# Mutating a nanobody against a Desulfobacterales zinc ribbon protein

The starting design was a nanobody (VHH) modelled against a C4-type zinc ribbon domain-containing protein from Desulfobacterales. All structures and outcomes here are model predictions, untested by experiment.

Target: MLSISKPQLELLIELQENEREAGRVQAEIDAMPDKMAALESGLQAWTQEIETRKAHVEALKKDYRAYEGELETNQARIKKRQVQLNSVKTNREYQGMLKEIDDIRAASSRIEDASLQCLDDLEAAEKQLEEKNRAFAAEKERIDGEKQQLAEQTQQLRQQMQHLQEKAAELAAGLDSDLVAQYRQVKQRCAGIGLVPVENAVCKGCHLNVPPQLYNELHRGNELRMCPHCHRLIYVL

Starting nanobody: QVQLQESGGGLVQPGGSLRLSCAASGSDLPILAMGWYRQPPGKQREWVATILKSGSPYYADSVKGRFAISRDNAKNTVYLQMNDLKPEDTAVYYCNAKTRTSESWGQGTQVTVSS

Predicted complex (target, then binder):
Amino acid sequence: MLSISKPQLELLIELQENEREAGRVQAEIDAMPDKMAALESGLQAWTQEIETRKAHVEALKKDYRAYEGELETNQARIKKRQVQLNSVKTNREYQGMLKEIDDIRAASSRIEDASLQCLDDLEAAEKQLEEKNRAFAAEKERIDGEKQQLAEQTQQLRQQMQHLQEKAAELAAGLDSDLVAQYRQVKQRCAGIGLVPVENAVCKGCHLNVPPQLYNELHRGNELRMCPHCHRLIYVL
Amino acid sequence: QVQLQESGGGLVQPGGSLRLSCAASGSDLPILAMGWYRQPPGKQREWVATILKSGSPYYADSVKGRFAISRDNAKNTVYLQMNDLKPEDTAVYYCNAKTRTSESWGQGTQVTVSS
């Protein structure tokens, strides 16, 4: 229990008000990493979508190259059979090779149809990828703008915090060191609120009545007292 | 280490005036507050007045209206103008200065108010 004068009590009240504001500002600063991470996560979903669409385009390009290779192989097979037709010795062999050539041509016609469908699919997939890339670029620009605003807000909050910390040091220096030490100790134990008023015999920290003797002693204004229920420092104005 | 040098004490009759000075030297950090405490004979040291770096002054009720604290930040010097002195103002007056990391005290100067 420490002696206190009214001017020292007023300084202590001002110190607590300053530190409570610093606590609110710090909470806003502490929330900024989660806000930044949420913005970054949104871009990651877009990146995954773009990579999926790129893989689809590449798969269609691979299919198209495979169809071209099959057509080229079949053309060589036909050409080889056509050369062999000149050296067959029986009509049976001749008709068999014509059948084989016709079968290869029919297969090649089906491959050409699949190749044309693959080109149509590739054109559509490339168009969709281009549209997604444009949408991603627009979304990235929007997100980068929001990140810039968030960074600017964070810088302003850090400057405000520095000012509040400088003011708190000055106010604390104006107080008796023992009073500041007791206040700090109580504040830490009491969830960041170390000093509360008593109004109509009610502690504004815990909302319970203080004993009448203690309430009368508070009105003398010469000693720093504690609430018997919540252990916060208490005063009357 | 902040060194404090008080001056201006002495013997004065009731109703008289004195001006105390305290110069601070040797500080690597800004002096955030300067002030005066006093120790009456046989009593504990008590706070008298404080002035913040910003110039905001604060006074004990017993001296409010009679004492004026002022500060010259360029000289790191605090002054206490004591008017209408009473016998109960008799004490050793101590200068105090605080930085962010330290608190320093002067050696004290005697003020005696006696007829």

Numbering runs sequentially along each chain, without an antibody scheme.

The nanobody sat across two target helices and an adjoining loop. Its Leu32, Ala33, Thr50 and Leu52 covered the target's helical stretch from Ala169 to Gly174, where its Ser54 hydrogen-bonded to Glu170. Its Lys98, Tyr37 and Glu103 made hydrogen bonds just beyond, from Ala173 to Ser177. On the target's N-terminal helix, Pro7 met the nanobody's Trp47, and Leu11 met its Tyr58.

Each variant was compared with the reference, the best design up to that point. All mutations are in the nanobody.

## Ser54Lys

Ser54Lys in CDR2 sharply reduced predicted binding. Serine had hydrogen-bonded to target Glu170 through both backbone and side chain, whereas lysine gave no reliable pose. Despite its complementary charge, lysine was probably too long for this close-range arrangement.

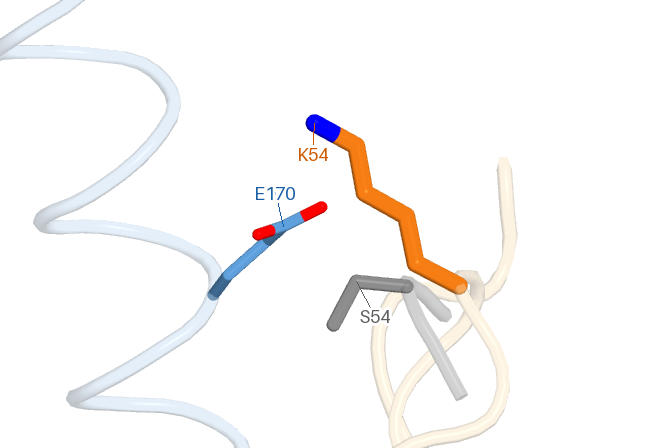
Ser54Lys beside Glu170, with the old side chain gray, the new one orange and target residues blue. Only one of the repeated predictions is pictured each time, with dashes for its possible hydrogen bonds; a bond that most other predictions lack is treated as absent in the text.

## Ala33Pro + Tyr58Glu + Arg100Thr

Predicted binding fell steeply with Ala33Pro + Tyr58Glu + Arg100Thr, and the complex could not be placed confidently. Ala33 had rested on target Ala173 and Tyr58 on Leu11, while Arg100 only grazed Gln165 and Ala169. Proline may have distorted CDR1, or glutamate may have suited the nonpolar contact poorly.

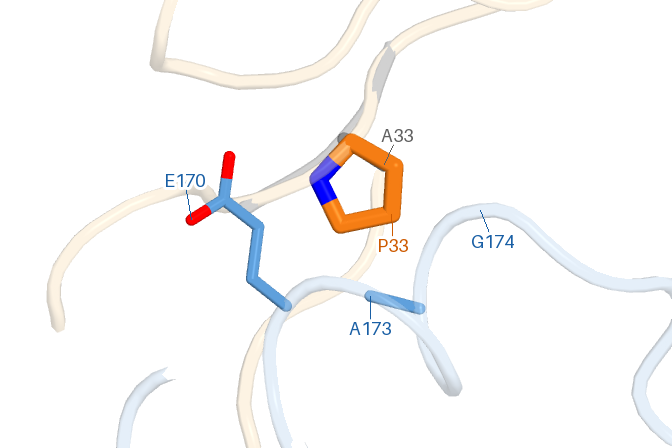
Ala33Pro overlaid on the reference pose, with target Glu170, Ala173 and Gly174.

## Leu32Ile + Ser54Glu + Tyr58Arg

Leu32Ile + Ser54Glu + Tyr58Arg also greatly reduced predicted binding, leaving no dependable pose. It altered the packing on target Ala169, Glu170 and Ala173, the hydrogen bonding to Glu170 and the Leu11 contact all at once. Repulsion between the new glutamate and Glu170 was one possible cause.

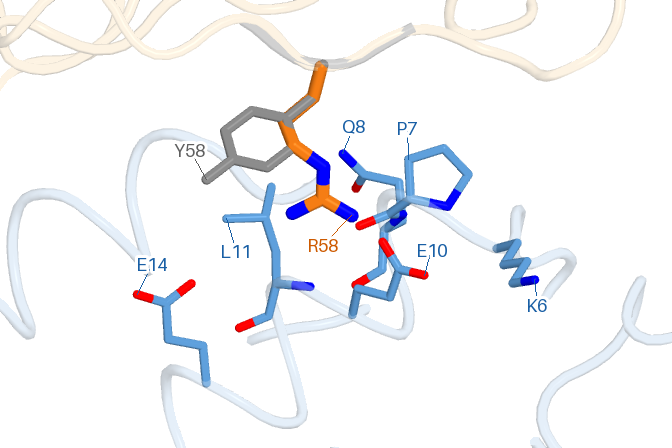
Tyr58Arg overlaid on the reference pose, near target Pro7, Leu11 and Glu14.

## Tyr59Phe

Tyr59Phe in CDR2 left predicted binding essentially unchanged. Either ring only brushed target Pro7, so the hydroxyl seemed dispensable.

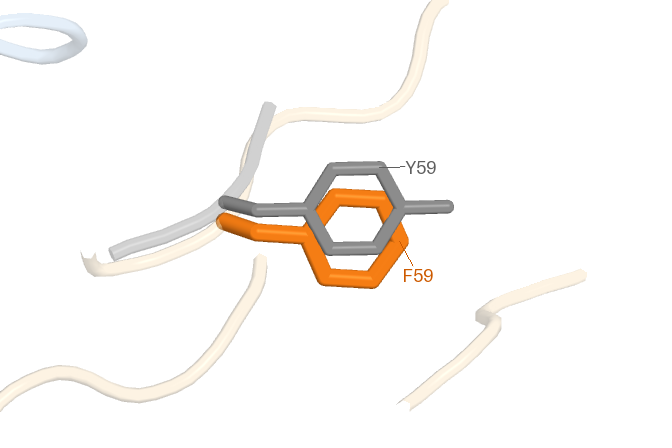
Tyr59Phe, with no target residue near enough to draw.

## Leu32Ile

On its own, Leu32Ile in CDR1 strongly reduced predicted binding. Leucine had lain against target Ala169, Glu170 and Ala173, but its isomer yielded no trustworthy pose. Isoleucine branches closer to the backbone, which suggests that shape mattered as well as hydrophobicity. This mutation could by itself account for the earlier triple variant's loss.

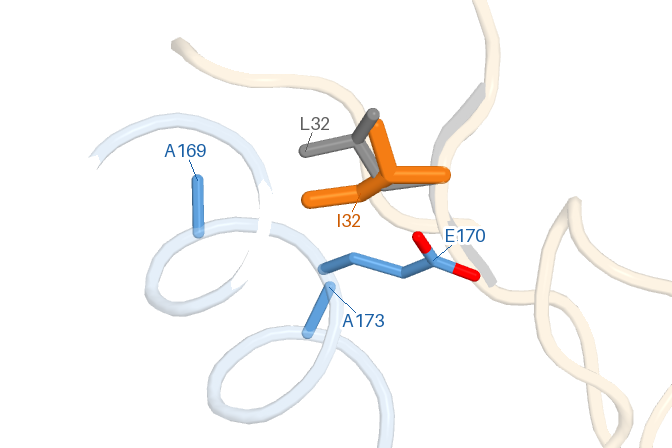
Leu32Ile overlaid on the reference pose, against target Ala169, Glu170 and Ala173.

## Lys53Leu

Lys53Leu in CDR2 improved predicted binding and became the reference. Lysine had made only glancing contact with target Glu170, whereas Leu53 hydrogen-bonded to it through the backbone. Since leucine's side chain cannot form such a bond, it may have helped the loop settle into a better position.

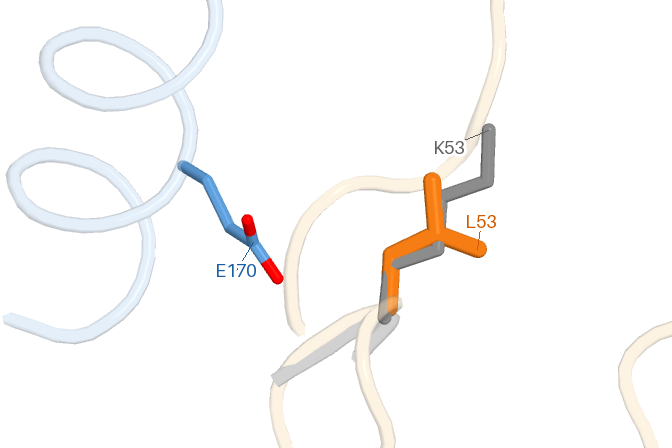
Lys53Leu next to target Glu170.

## Ser102Val

With Ser102Val in CDR3, predicted binding was about the same, and Ser102 stayed. Neither side chain touched the target consistently, so the added hydrophobic surface apparently had nothing to bury.

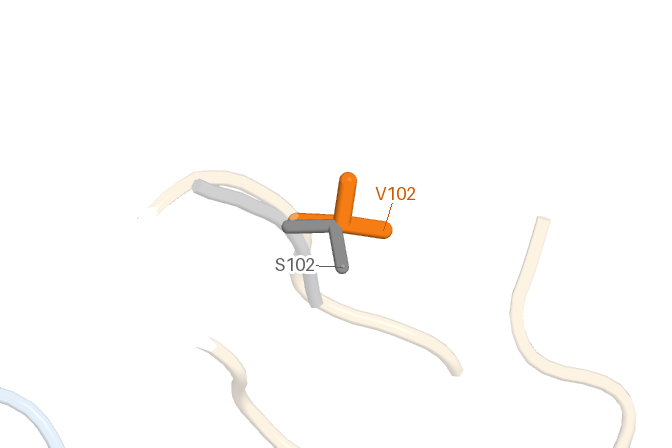
Ser102Val, with no target residue within drawing range.

## Tyr58Leu

Tyr58Leu in CDR2 made no real difference to predicted binding and was not adopted at this point. Tyrosine had packed against target Leu11, and leucine leaned on Pro7 instead. One nonpolar contact seemed to compensate for the other.

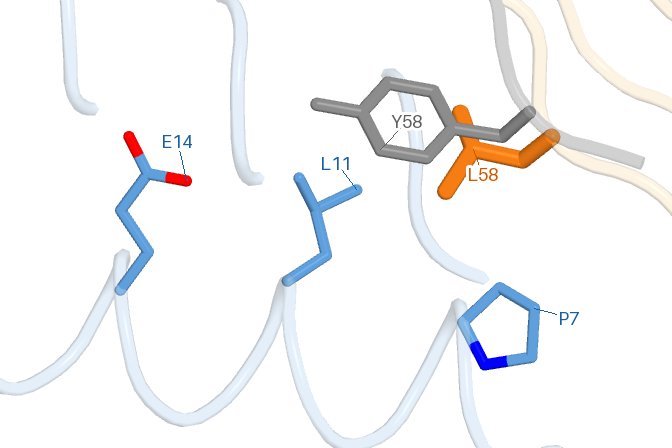
Tyr58Leu with target Pro7, Leu11 and Glu14.

## Ser54Ala + Lys98Asn + Glu103Ala

Ser54Ala + Lys98Asn + Glu103Ala reduced predicted binding severely, and no convincing pose remained. It removed the hydroxyl that bonded to target Glu170, the lysine that reached the backbone of Ala173 and Leu175, and the carboxylate that bonded to Ser177. Their separate costs could not be distinguished.

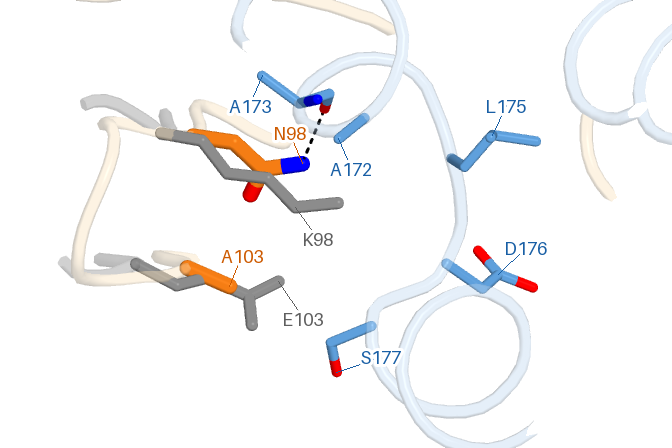
Lys98Asn and Glu103Ala near target Ala173, Leu175, Asp176 and Ser177.

## Leu32Ser + Tyr59Lys + Glu103Asp

Predicted binding was much reduced by Leu32Ser + Tyr59Lys + Glu103Asp, with the pose left uncertain. Serine offered little to replace leucine's packing on the target helix, and aspartate may have fallen short of target Ser177. Position 59, scarcely in contact with Pro7, was a less obvious suspect.

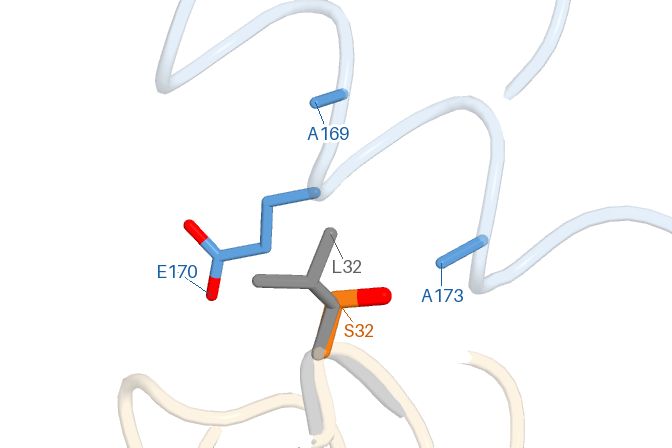
Leu32Ser overlaid on the reference pose, with target Ala169, Glu170 and Ala173.

## Thr99Asp

Thr99Asp in CDR3 left predicted binding roughly unchanged and was not kept. Neither residue had a lasting target contact, which probably explains why the new charge was tolerated.

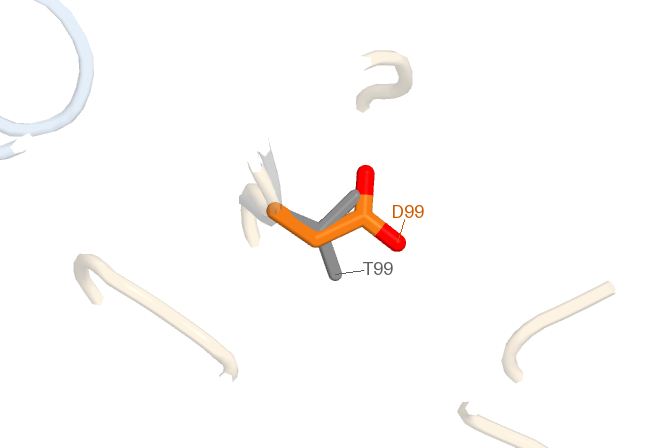
Thr99Asp, with no target residue close enough to show.

## Glu103Asn

A large reduction in predicted binding followed Glu103Asn in CDR3. Glutamate had hydrogen-bonded to target Ser177, which asparagine hardly reached. The substitution removed both length and charge, and either could have mattered.

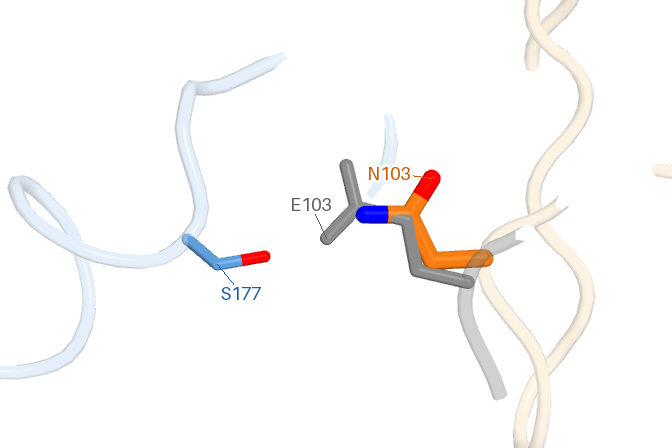
Glu103Asn beside target Ser177.

## Ser54Asp

Ser54Asp reduced predicted binding drastically. In place of serine's hydrogen bonding, it set a negative charge close to target Glu170. The bond from framework Tyr37 to target Asp176 also disappeared, suggesting that repulsion shifted the nanobody more widely.

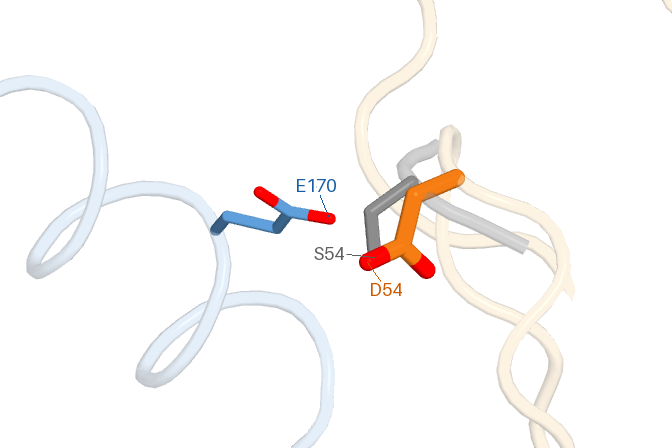
Ser54Asp beside target Glu170.

## Leu32Met + Ala33Tyr + Lys98Trp

Leu32Met + Ala33Tyr + Lys98Trp left predicted binding far weaker and the placement unresolved. All three original residues had packed against target Ala173. The aromatic replacements may have crowded that spot, and tryptophan was unlikely to reproduce lysine's bonds to the target backbone.

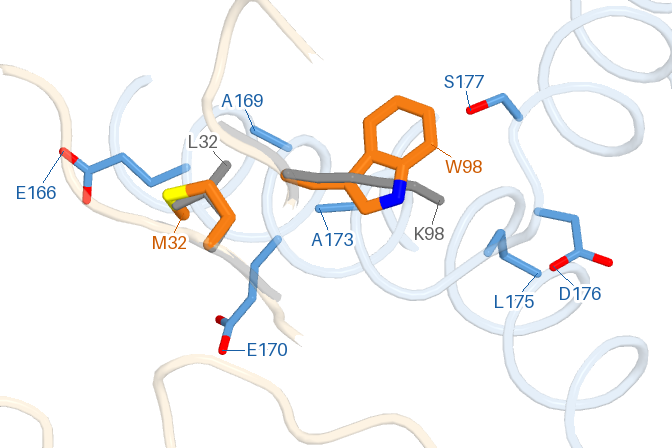
Lys98Trp and Leu32Met overlaid on the reference pose, near target Ala169, Glu170, Ala173 and Leu175.

## Leu32Tyr + Ala33Val + Leu52Phe

Predicted binding dropped heavily with Leu32Tyr + Ala33Val + Leu52Phe, again without a credible pose. These positions had fitted against target Ala169, Glu170 and Ala173. Every replacement was larger, so crowding was plausible, though no single mutation could be blamed.

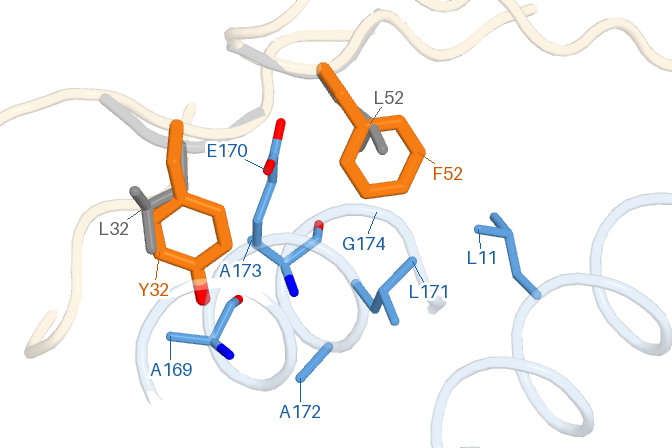
Leu32Tyr and Leu52Phe overlaid on the reference pose, with target Leu11 and Ala169 through Gly174.

## Ser56Arg + Pro57Lys + Tyr58Leu

Ser56Arg + Pro57Lys + Tyr58Leu in CDR2 improved predicted binding, and all three mutations were kept. Ser56 had lacked a steady contact, but the long, positive arginine formed a salt bridge with target Glu14. Position 57 stayed clear of the target, and Leu58 again traded Leu11 for Pro7. Tyr58Leu alone had been neutral, making the salt bridge the likeliest explanation, although Ser56Arg was never isolated and losing the proline could have contributed.

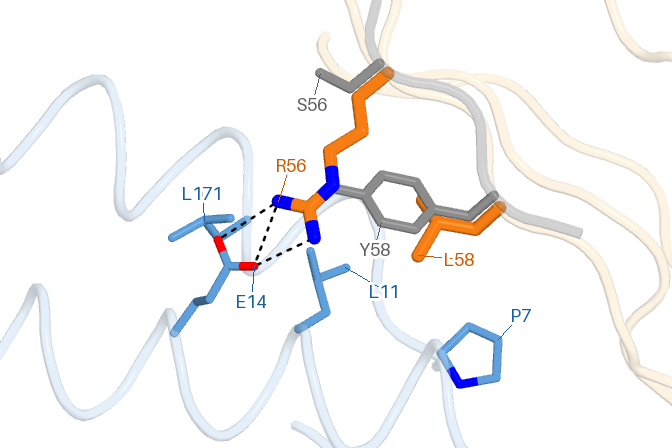
Tyr58Leu and Ser56Arg with target Pro7, Leu11, Glu14 and Leu171.

## The final design and what the target wants

The best design carried Lys53Leu + Ser56Arg + Pro57Lys + Tyr58Leu. Its interface was modelled confidently, and its predicted binding was greatly improved over the start.

Final nanobody: QVQLQESGGGLVQPGGSLRLSCAASGSDLPILAMGWYRQPPGKQREWVATILLSGRKLYADSVKGRFAISRDNAKNTVYLQMNDLKPEDTAVYYCNAKTRTSESWGQGTQVTVSS

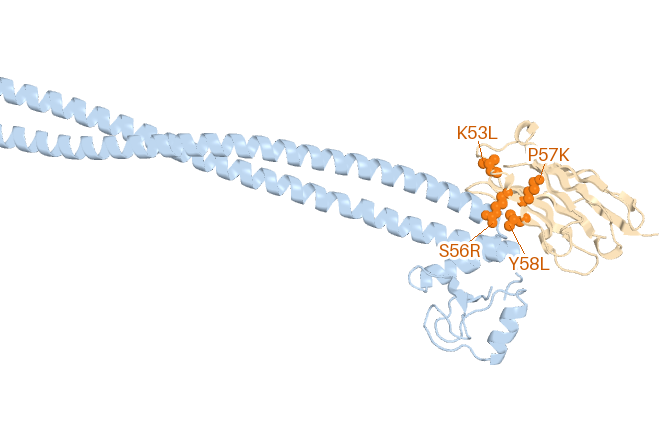
The final complex, with the target pale blue, the nanobody pale orange and side chains that differ from the start as orange spheres.

The predictions favor a close fit over the target's Ala169, Glu170 and Ala173, supplied by the nanobody's Leu32, Ala33 and Leu52. Target Glu170 appears to want backbone hydrogen bonds from Leu53 and Ser54, along with that serine's small, neutral hydroxyl. At the helix end, the models favor Lys98 reaching the target backbone at Ala173 and Leu175, and Glu103 reaching Ser177, although Lys98 was only ever changed in combination.

On the target's N-terminal helix, they favor nonpolar cover of Pro7 from Trp47 and Leu58, though tyrosine served about as well at 58, and probably an arginine at 56 to pair with Glu14. The single mutations at nanobody positions 59, 99 and 102 mattered little. The predictions argue against charge of either sign at 54, even a conservative swap at 32, a shorter neutral residue at 103 and, less certainly, extra bulk around target Ala173.